The target was a PIN domain-containing protein from Chloroflexota.

Target sequence: MLRAFFDSSVLFSAAYSKTGHAHDLVRISAQGDLIIVVSNFVVGEARHNLSDLKVQKLTDLDQILSKASIEIVHVAKEEIIDAAHLIVLKDAPILAAAKAAKVDMLVSLDKKHILGRPELADYIGAAILSPKEAIEHIRGYDKL

Starting minibinder sequence: MSKIEKKVLKKIKKYFKENGIDYSLDNILSLDFSDILSEEEREVLVELLYDNYFESEMEHEGEKTDAASKKIIKLLKKME

Predicted complex (target, then binder):
Amino acid sequence: MLRAFFDSSVLFSAAYSKTGHAHDLVRISAQGDLIIVVSNFVVGEARHNLSDLKVQKLTDLDQILSKASIEIVHVAKEEIIDAAHLIVLKDAPILAAAKAAKVDMLVSLDKKHILGRPELADYIGAAILSPKEAIEHIRGYDKL
Amino acid sequence: MSKIEKKVLKKIKKYFKENGIDYSLDNILSLDFSDILSEEEREVLVELLYDNYFESEMEHEGEKTDAASKKIIKLLKKME
């Protein structure tokens, strides 16, 4: 079964809106066809950002975490320091966790710092995909 | 706070001041400092952020993160 690491913005987006490719990945995972991998940092940052909204979305996040096939990974400080050589500091914990978890893909919406950077894919040993690209990758994997 | 930690924050303050960048945790987290910090100084910055941002987010303690953000901003404003 494929394992996909979600960055905080993808988890936030999936909780914020039931329409869109991020939430579609949650549906695929709830069907047992994808493992969503997150770290405590990703969950914490998404919770923090959702709690700042005027509308309550924390219940939606809790539902995702209970209904999807979720794996939670821990990343050590030293792994974050190593990743920080390659990426801006806000994203170093994400890159470190994806590498440590040995995922098949890292899913991100960050066109500025994460998407389109083949050196980061080499570093983590996994594809780096948008939510739309991740869905297409999962569907292509099933055809094999 | 250690001498190298103060040196790192002073370099960041100087960079922000010279480029008209607002003193914020978001700017510290989102900007590339490779031109102004040595590799050792970047590692010190990561350790500061781990202690003051990454760990509290990992523990789901966002109010500690907000307090640490305010503290870092105050330190930057006071540095010469």
């Amino acid at each position: 079964m494929l394992r996909a690491f979600f960055d905080s913005s993808v988890l936030f987006s999936a909780a914020y809106s039931k329409t869109g490719h991020a939430h579609d990945l949650v549906r695929i995972s709830a069907q047992g066809d994808l493992i969503i991998v997150v770290s405590n940092f990703v969950v914490g940052e998404a919770r923090h950002n959702l709690s700042d909204l005027k509308v309550q979305k924390l219940t939606d996040l809790d539902q995702i975490l209970s209904k999807a096939s979720i794996e939670i990974v821990h990343v050590a400080k030293e792994e974050i320091i190593d990743a920080a050589h390659l990426i801006v500091l806000k994203d170093a914990p994400i890159l470190a966790a994806a590498k440590a978890a040995k995922v098949d893909m890292l899913v991100s919406l960050d066109k500025k710092h994460i998407l389109g950077r083949p050196e980061l894919a080499d570093y983590i040993g996994a594809a780096i995909l948008s939510p739309k690209e991740a869905i297409e990758h999962i569907r292509g994997y099933d055809k094999l | 706070m250690s001498k190298i930690e103060k040196k790192v924050l002073k370099k960041i303050k100087k960079y922000f001041k010279e480029n008209g960048i607002d003193y914020s945790l978001d700017n510290i987290l989102s900007l590339d400092f490779s031109d102004i910090l040595s590799e050792e100084e970047r590692e010190v910055l990561v350790e500061l952020l781990y202690d003051n941002y990454f760990e509290s987010e990992m523990e789901h303690e966002g109010e500690k993160t907000d307090a640490a953000s305010k503290k870092i901003i105050k330190l930057l404003k006071k540095m010469e």

All structures and binding effects described here were computed, and confirming them would take experiments.

Leu49→Asn, in helix 3 of the binder, ranked far worse than the starting design, which remained the baseline. The leucine had rested against the target's Leu89, and with asparagine the binder could not be placed reliably. A polar amide was probably a poor substitute for hydrocarbon beside a side chain that offered it no hydrogen bond.

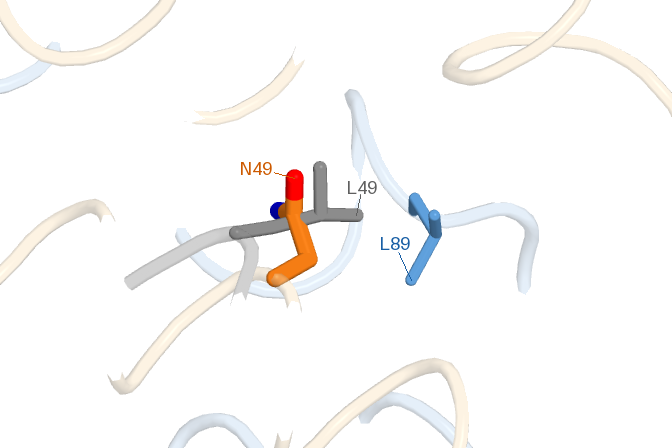
Leu49→Asn is shown beside target Leu89, with the old side chain in gray, the new one in orange and the target in blue. Only one of the repeated predictions is pictured each time, with dashes for its possible hydrogen bonds; only those that persist from model to model count as bonds in the text.

Leu49→Val gave a better predicted binder and became the baseline. Valine preserved the contact with target Leu89. Around it, the binder's Val46 gained packing against Ala84 and Leu89, and its Phe54 also reached Leu89, while its Leu29 stopped packing there. A smaller side chain that was still nonpolar may have let helix 3 settle more closely around this target leucine.

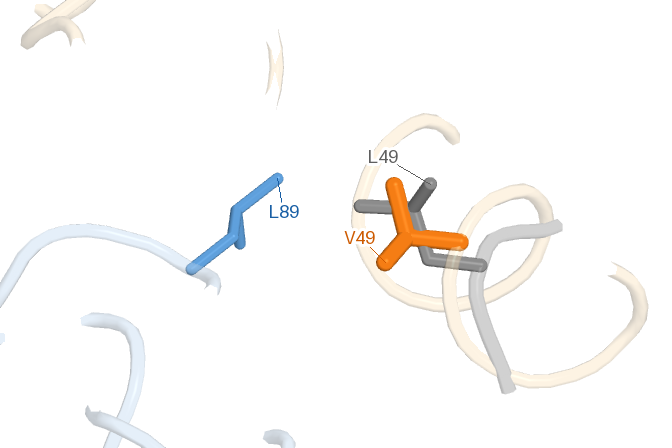
Leu49→Val is shown with the target's Leu89.

With Met58→Ile, further along helix 3, the modelled interaction became weaker, and methionine was retained. It had lain across the target's Asn40 and Phe41, whereas isoleucine kept only Phe41. The binder's Tyr53 also left Phe41 and its Glu57 parted from His48, although its Glu43 gained a hydrogen bond to His85. The long, flexible methionine seemed to follow this surface better than a shorter, branched residue.

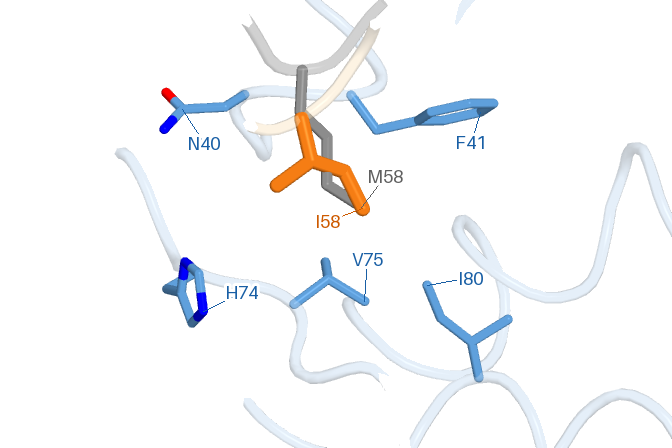
Met58→Ile is shown among target residues Asn40, Phe41, His74, Val75 and Ile80.

The design carrying His60→Tyr ranked far lower than the baseline and was set aside. From the loop after helix 3, histidine had touched the target's Val43, Gly44 and Arg47, but tyrosine found no lasting partner. The binder also lost hydrogen bonds from Tyr53 to target Glu45 and from Glu57 to target His48. Gains that included a salt bridge from binder Glu61 to Arg47 did not compensate. The larger ring may not have fitted where the imidazole had sat.

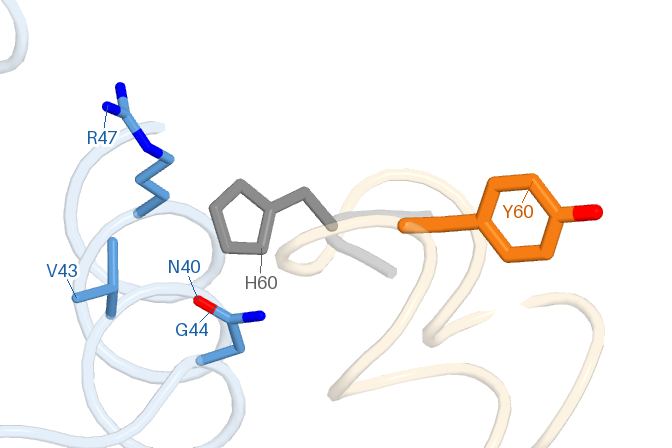
His60→Tyr appears with Asn40, Val43, Gly44 and Arg47 of the target.

Phe54→His/Gly62→Tyr/Ala68→Leu had a strongly negative predicted effect, leaving the baseline unchanged. In helix 3, Phe54 had occupied a nonpolar patch formed by the target's Phe41, Ile80, Leu89 and Pro93, none of which histidine held. In helix 4, Tyr62 met target Gly44, while position 68 made no stable contact before or after. The binder shifted, and its Tyr50 moved from Lys77 toward Leu89 and Pro93. Losing the phenyl ring was a plausible cause, but the design did not separate the three replacements.

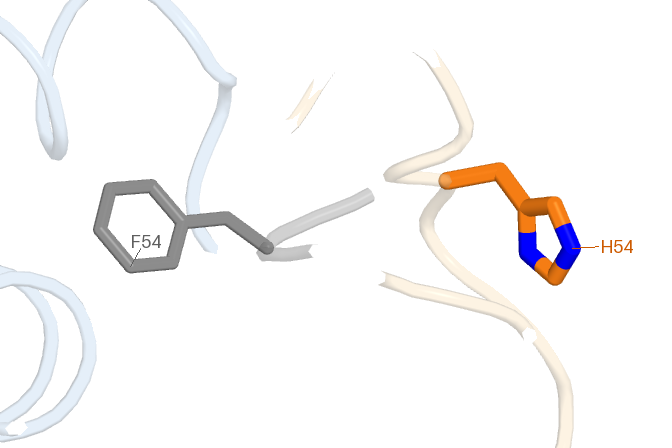
Phe54→His is shown with the old binder laid onto the new pose and no target residue near enough to draw.

On its own, Gly62→Tyr made a much poorer predicted binder and was not kept. Glycine had only grazed the target's His48, and the tyrosine design yielded no dependable binding arrangement. There were therefore no new contacts to explain the result, though a bulky ring at the start of helix 4 may have been hard to accommodate among these neighbours.

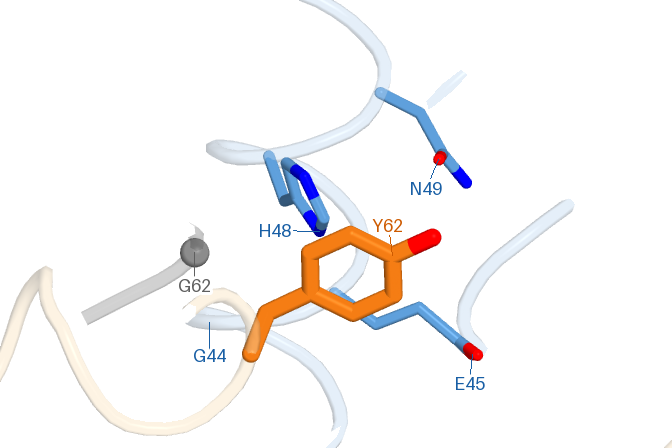
Gly62→Tyr is overlaid on the earlier design's pose, near target Gly44, Glu45, His48 and Asn49.

Arg42→Ile/Glu57→Arg/Gly62→Tyr ranked higher, and all three replacements entered the baseline. Early in helix 3, position 42 exchanged a hydrogen bond to the backbone of target Ala84 for packing against Ala84 and His85. At position 57, glutamate had contacted the target's Phe41 and His48, whereas arginine formed a salt bridge with its Glu45. Tyr62 now lay against target Gly44 and His48 and hydrogen-bonded to the backbone of Gly44 and Glu45. The losses included binder Val49's contact with Leu89 and binder Asp51's salt bridge with Lys77.

The same tyrosine that had been damaging alone was thus well seated in this setting. Perhaps removing Glu57 freed the target's His48 for the ring, but the individual contributions were not isolated.

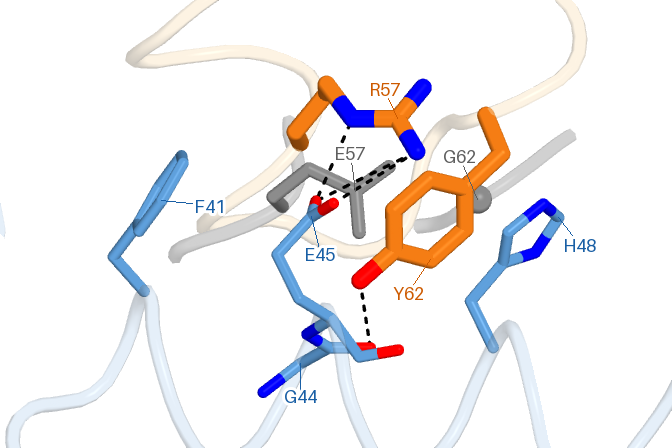
Glu57→Arg/Gly62→Tyr is shown with the target's Phe41, Gly44, Glu45 and His48.

Tyr50→Glu, in the middle of helix 3, ranked far worse than this new baseline and was dropped. Tyrosine had leaned on the target's Lys77, and without it no trustworthy complex emerged. Although glutamate could in principle pair with lysine, the result suggested that a broad surface against the lysine's hydrocarbon stem mattered more than an opposite charge.

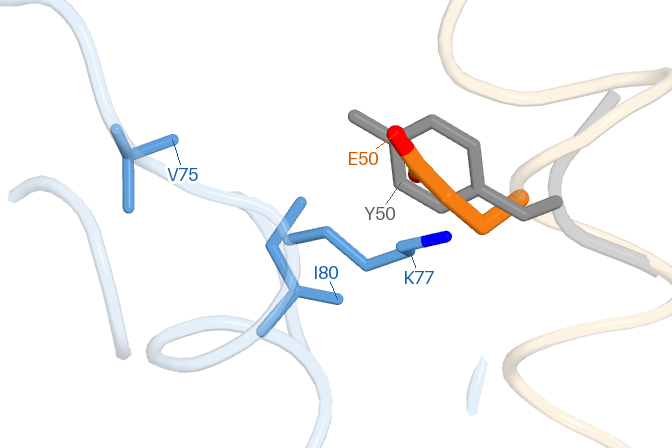
Tyr50→Glu appears beside target Val75, Lys77 and Ile80.

The modelled interaction grew much weaker with Tyr50→His, so tyrosine stayed. Histidine still touched target Lys77, and the binder even gained contacts from its Val46 to Ile80, its Val49 to Leu89 and its Asp51 to Lys77. These contacts did not explain the decline. The smaller, more polar ring may simply have covered the site less well.

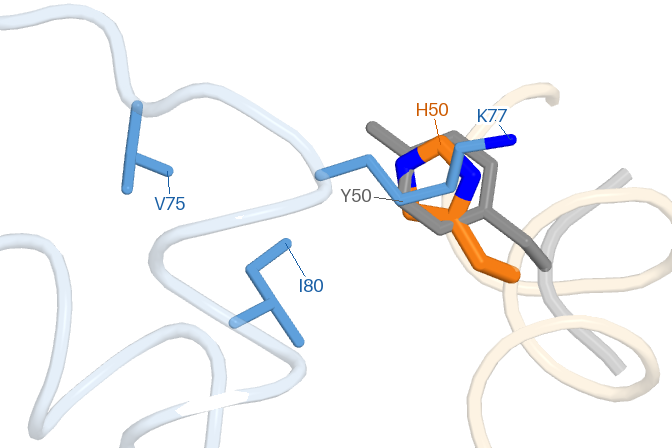
Tyr50→His is drawn with Val75, Lys77 and Ile80 of the target.

For Glu43→Ser, in helix 3, the predicted effect was positive, and serine was carried forward. Glutamate had rested against the target's Ile81 and His85, while serine made a hydrogen bond to His85. The binder's Glu39 added a backbone hydrogen bond to the same histidine, and its Glu47 came against Ile81. A short polar side chain apparently satisfied His85 while leaving room for its neighbours to approach.

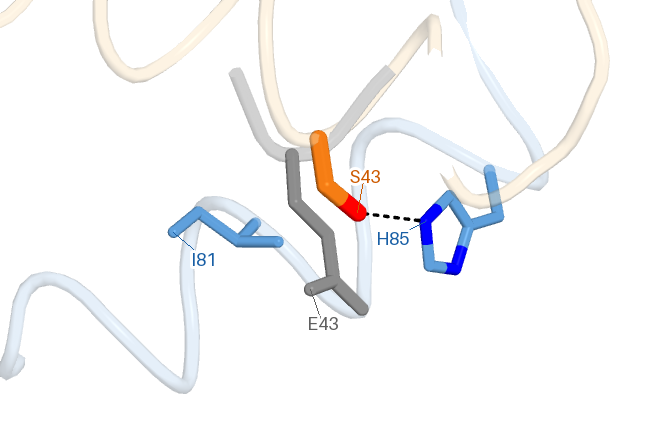
Glu43→Ser is shown next to the target's Ile81 and His85.

Leu37→Phe produced a far poorer predicted binder and was discarded. Neither residue, in the loop before helix 3, made sustained contact with the target. Even so, the binder's Glu39 and Ser43 lost their hydrogen bonds to His85, and its Val46 left Leu89, although its Leu29 regained packing there. The effect was presumably indirect, with the larger ring disturbing how the binder supported the start of helix 3.

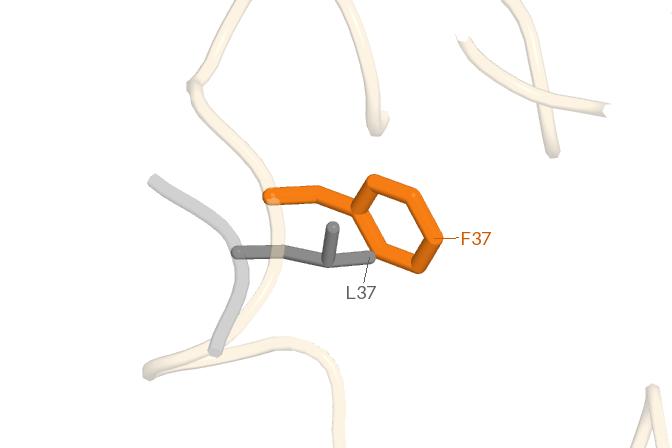
Leu37→Phe is shown with no target residue close enough to be included.

Ile28→Leu, in helix 2, ranked lower, and the baseline kept isoleucine. Both isomers only brushed target Leu89. The binder's Val46 and Val49 gained nonpolar contacts, but its Glu39 lost the hydrogen bond to His85, its Ile42 left Ala84 and its Glu47 left Ile81. A change in branching at the edge of the interface may have been enough to alter the seating of the adjacent helix.

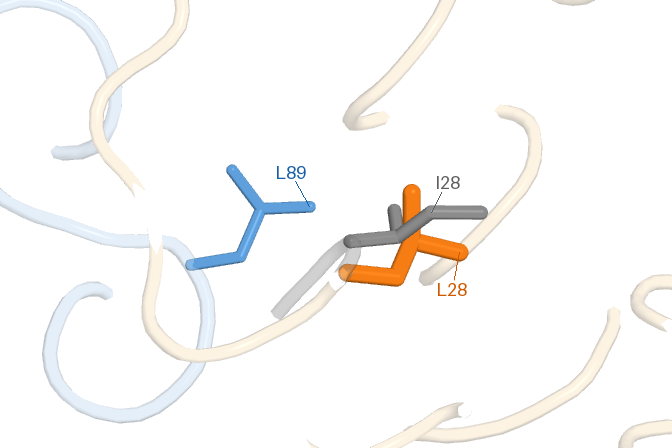
Ile28→Leu appears alongside target Leu89.

Tyr62→Ala greatly weakened the modelled interaction and was not adopted. Alanine barely reached the target's Asn40, giving up both the packing against Gly44 and His48 and the hydrogen bonds to the backbone of Gly44 and Glu45. Extra packing by the binder's Leu29 and Val46 did not make up the difference. This single replacement supported the inference that tyrosine had become an important anchor in the altered binder.

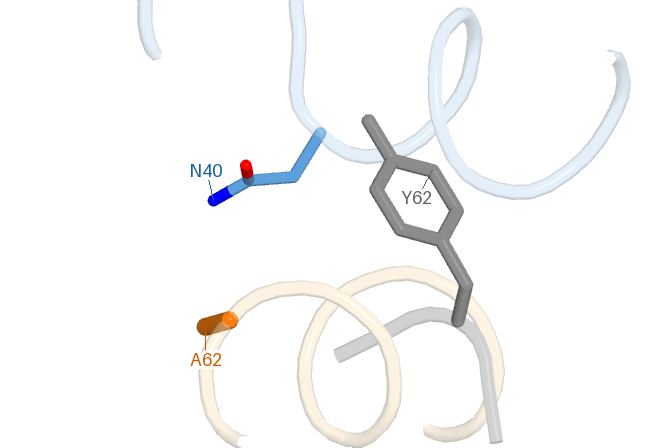
Tyr62→Ala is shown near target Asn40, with the old binder superimposed on the new pose.

The combination Leu31→Thr/Phe54→His/His60→Gly ranked much lower, and none of it was retained. Loop position 31 remained at the fringe of target Val88. Phe54 had contacted the target's Leu89 and Pro93, whereas His54 lay against Phe41 and Pro93. Glycine at position 60 lost the histidine's hydrogen bond to the backbone of target Asn40 and its packing against Gly44. Either added polarity at 54 or an emptier, more flexible loop at 60 could have been costly, but the blame could not be apportioned.

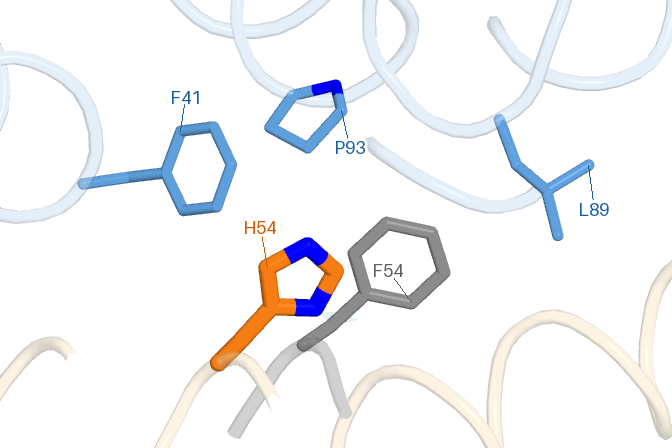
Phe54→His is drawn among the target's Phe41, Leu89 and Pro93.

The predicted effect of Tyr50→Arg was strongly negative, and the baseline stood. Tyrosine had by now been resting on both Lys77 and Ile80 of the target, and the arginine design had no reliable placement. Removing the ring while bringing a positive charge near the lysine probably suited this site poorly on both counts.

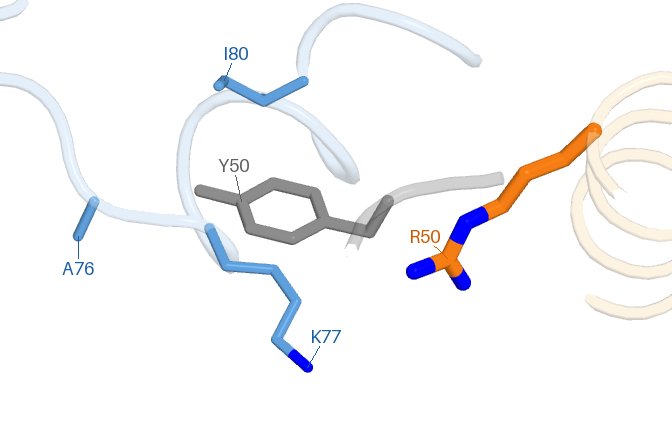
Tyr50→Arg is laid onto the earlier design's pose beside target Ala76, Lys77 and Ile80.

Tyr50→Leu ranked far worse and was also rejected. In place of tyrosine's packing against target Lys77 and Ile80, there was no well-defined complex to inspect. Hydrophobic character alone appeared insufficient. Taken with the glutamate, histidine and arginine designs, this pointed to a need for tyrosine's large, flat ring, and possibly its hydroxyl.

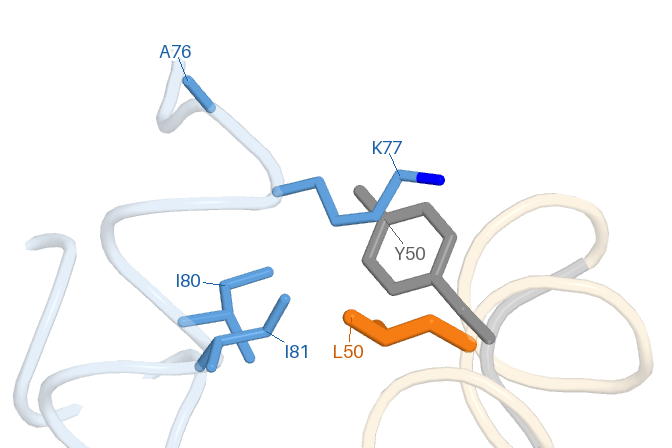
Tyr50→Leu is shown with target residues Ala76, Lys77, Ile80 and Ile81.

With Ser43→Leu, the design was a much poorer predicted binder, and serine remained. Leucine reached the target's Ile81 but could not hydrogen-bond to His85. The binder's Glu39 lost its hold on His85 as well, and its Ile42 left Ala84, despite new contacts further along the helix. Like the earlier comparison with glutamate, this suggested that a small hydrogen-bonding residue fitted here better than a larger one.

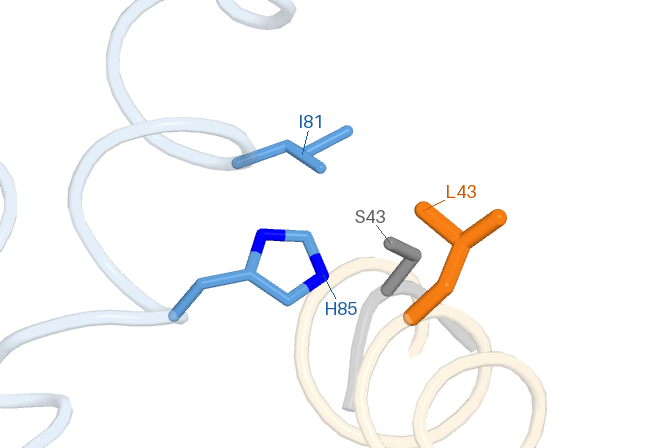
Ser43→Leu appears with Ile81 and His85 of the target.

The best design overall carried Arg42→Ile/Glu43→Ser/Leu49→Val/Glu57→Arg/Gly62→Tyr. It ranked far better than the starting binder, and its interface was predicted with confidence.

Final sequence: MSKIEKKVLKKIKKYFKENGIDYSLDNILSLDFSDILSEEEISVLVELVYDNYFESRMEHEYEKTDAASKKIIKLLKKME

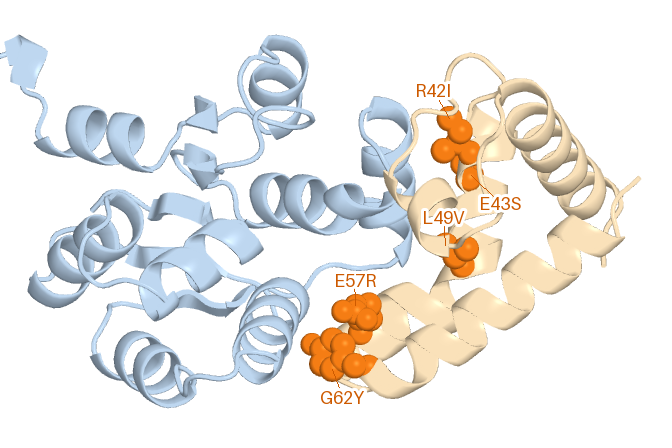
The whole final complex is shown with the target in pale blue, the binder in pale orange and the side chains that differ from the start as orange spheres.

For this target, the predictions favored a binder helix with a largely nonpolar centre and specific polar contacts toward its ends. In the centre, the binder's Val46 covered Ile81 and Leu89, its Tyr50 covered Lys77 and Ile80, and its Phe54 covered Leu89 and Pro93, with a small nonpolar valine preferred at position 49. At one end, the binder's compact Ser43 and the backbone of its Glu39 hydrogen-bonded to target His85, with Ile42 packed alongside. At the other, the favored arrangement set a flexible Met58 on target Phe41 and a positive Arg57 opposite target Glu45, while the binder's His60 and Tyr62 hydrogen-bonded to the target backbone. Tyr62 was favored only in designs that also contained Ile42 and Arg57.

The predictions argued against a polar amide at binder position 49, bulk at 43, isoleucine at 58 and every tested substitute for Tyr50. Designs that gave up Phe54 or His60 also ranked far lower, although Phe54 was never replaced alone. Ile28 and Leu37 were best left as they were, since even conservative replacements with little or no target contact weakened the modelled interaction.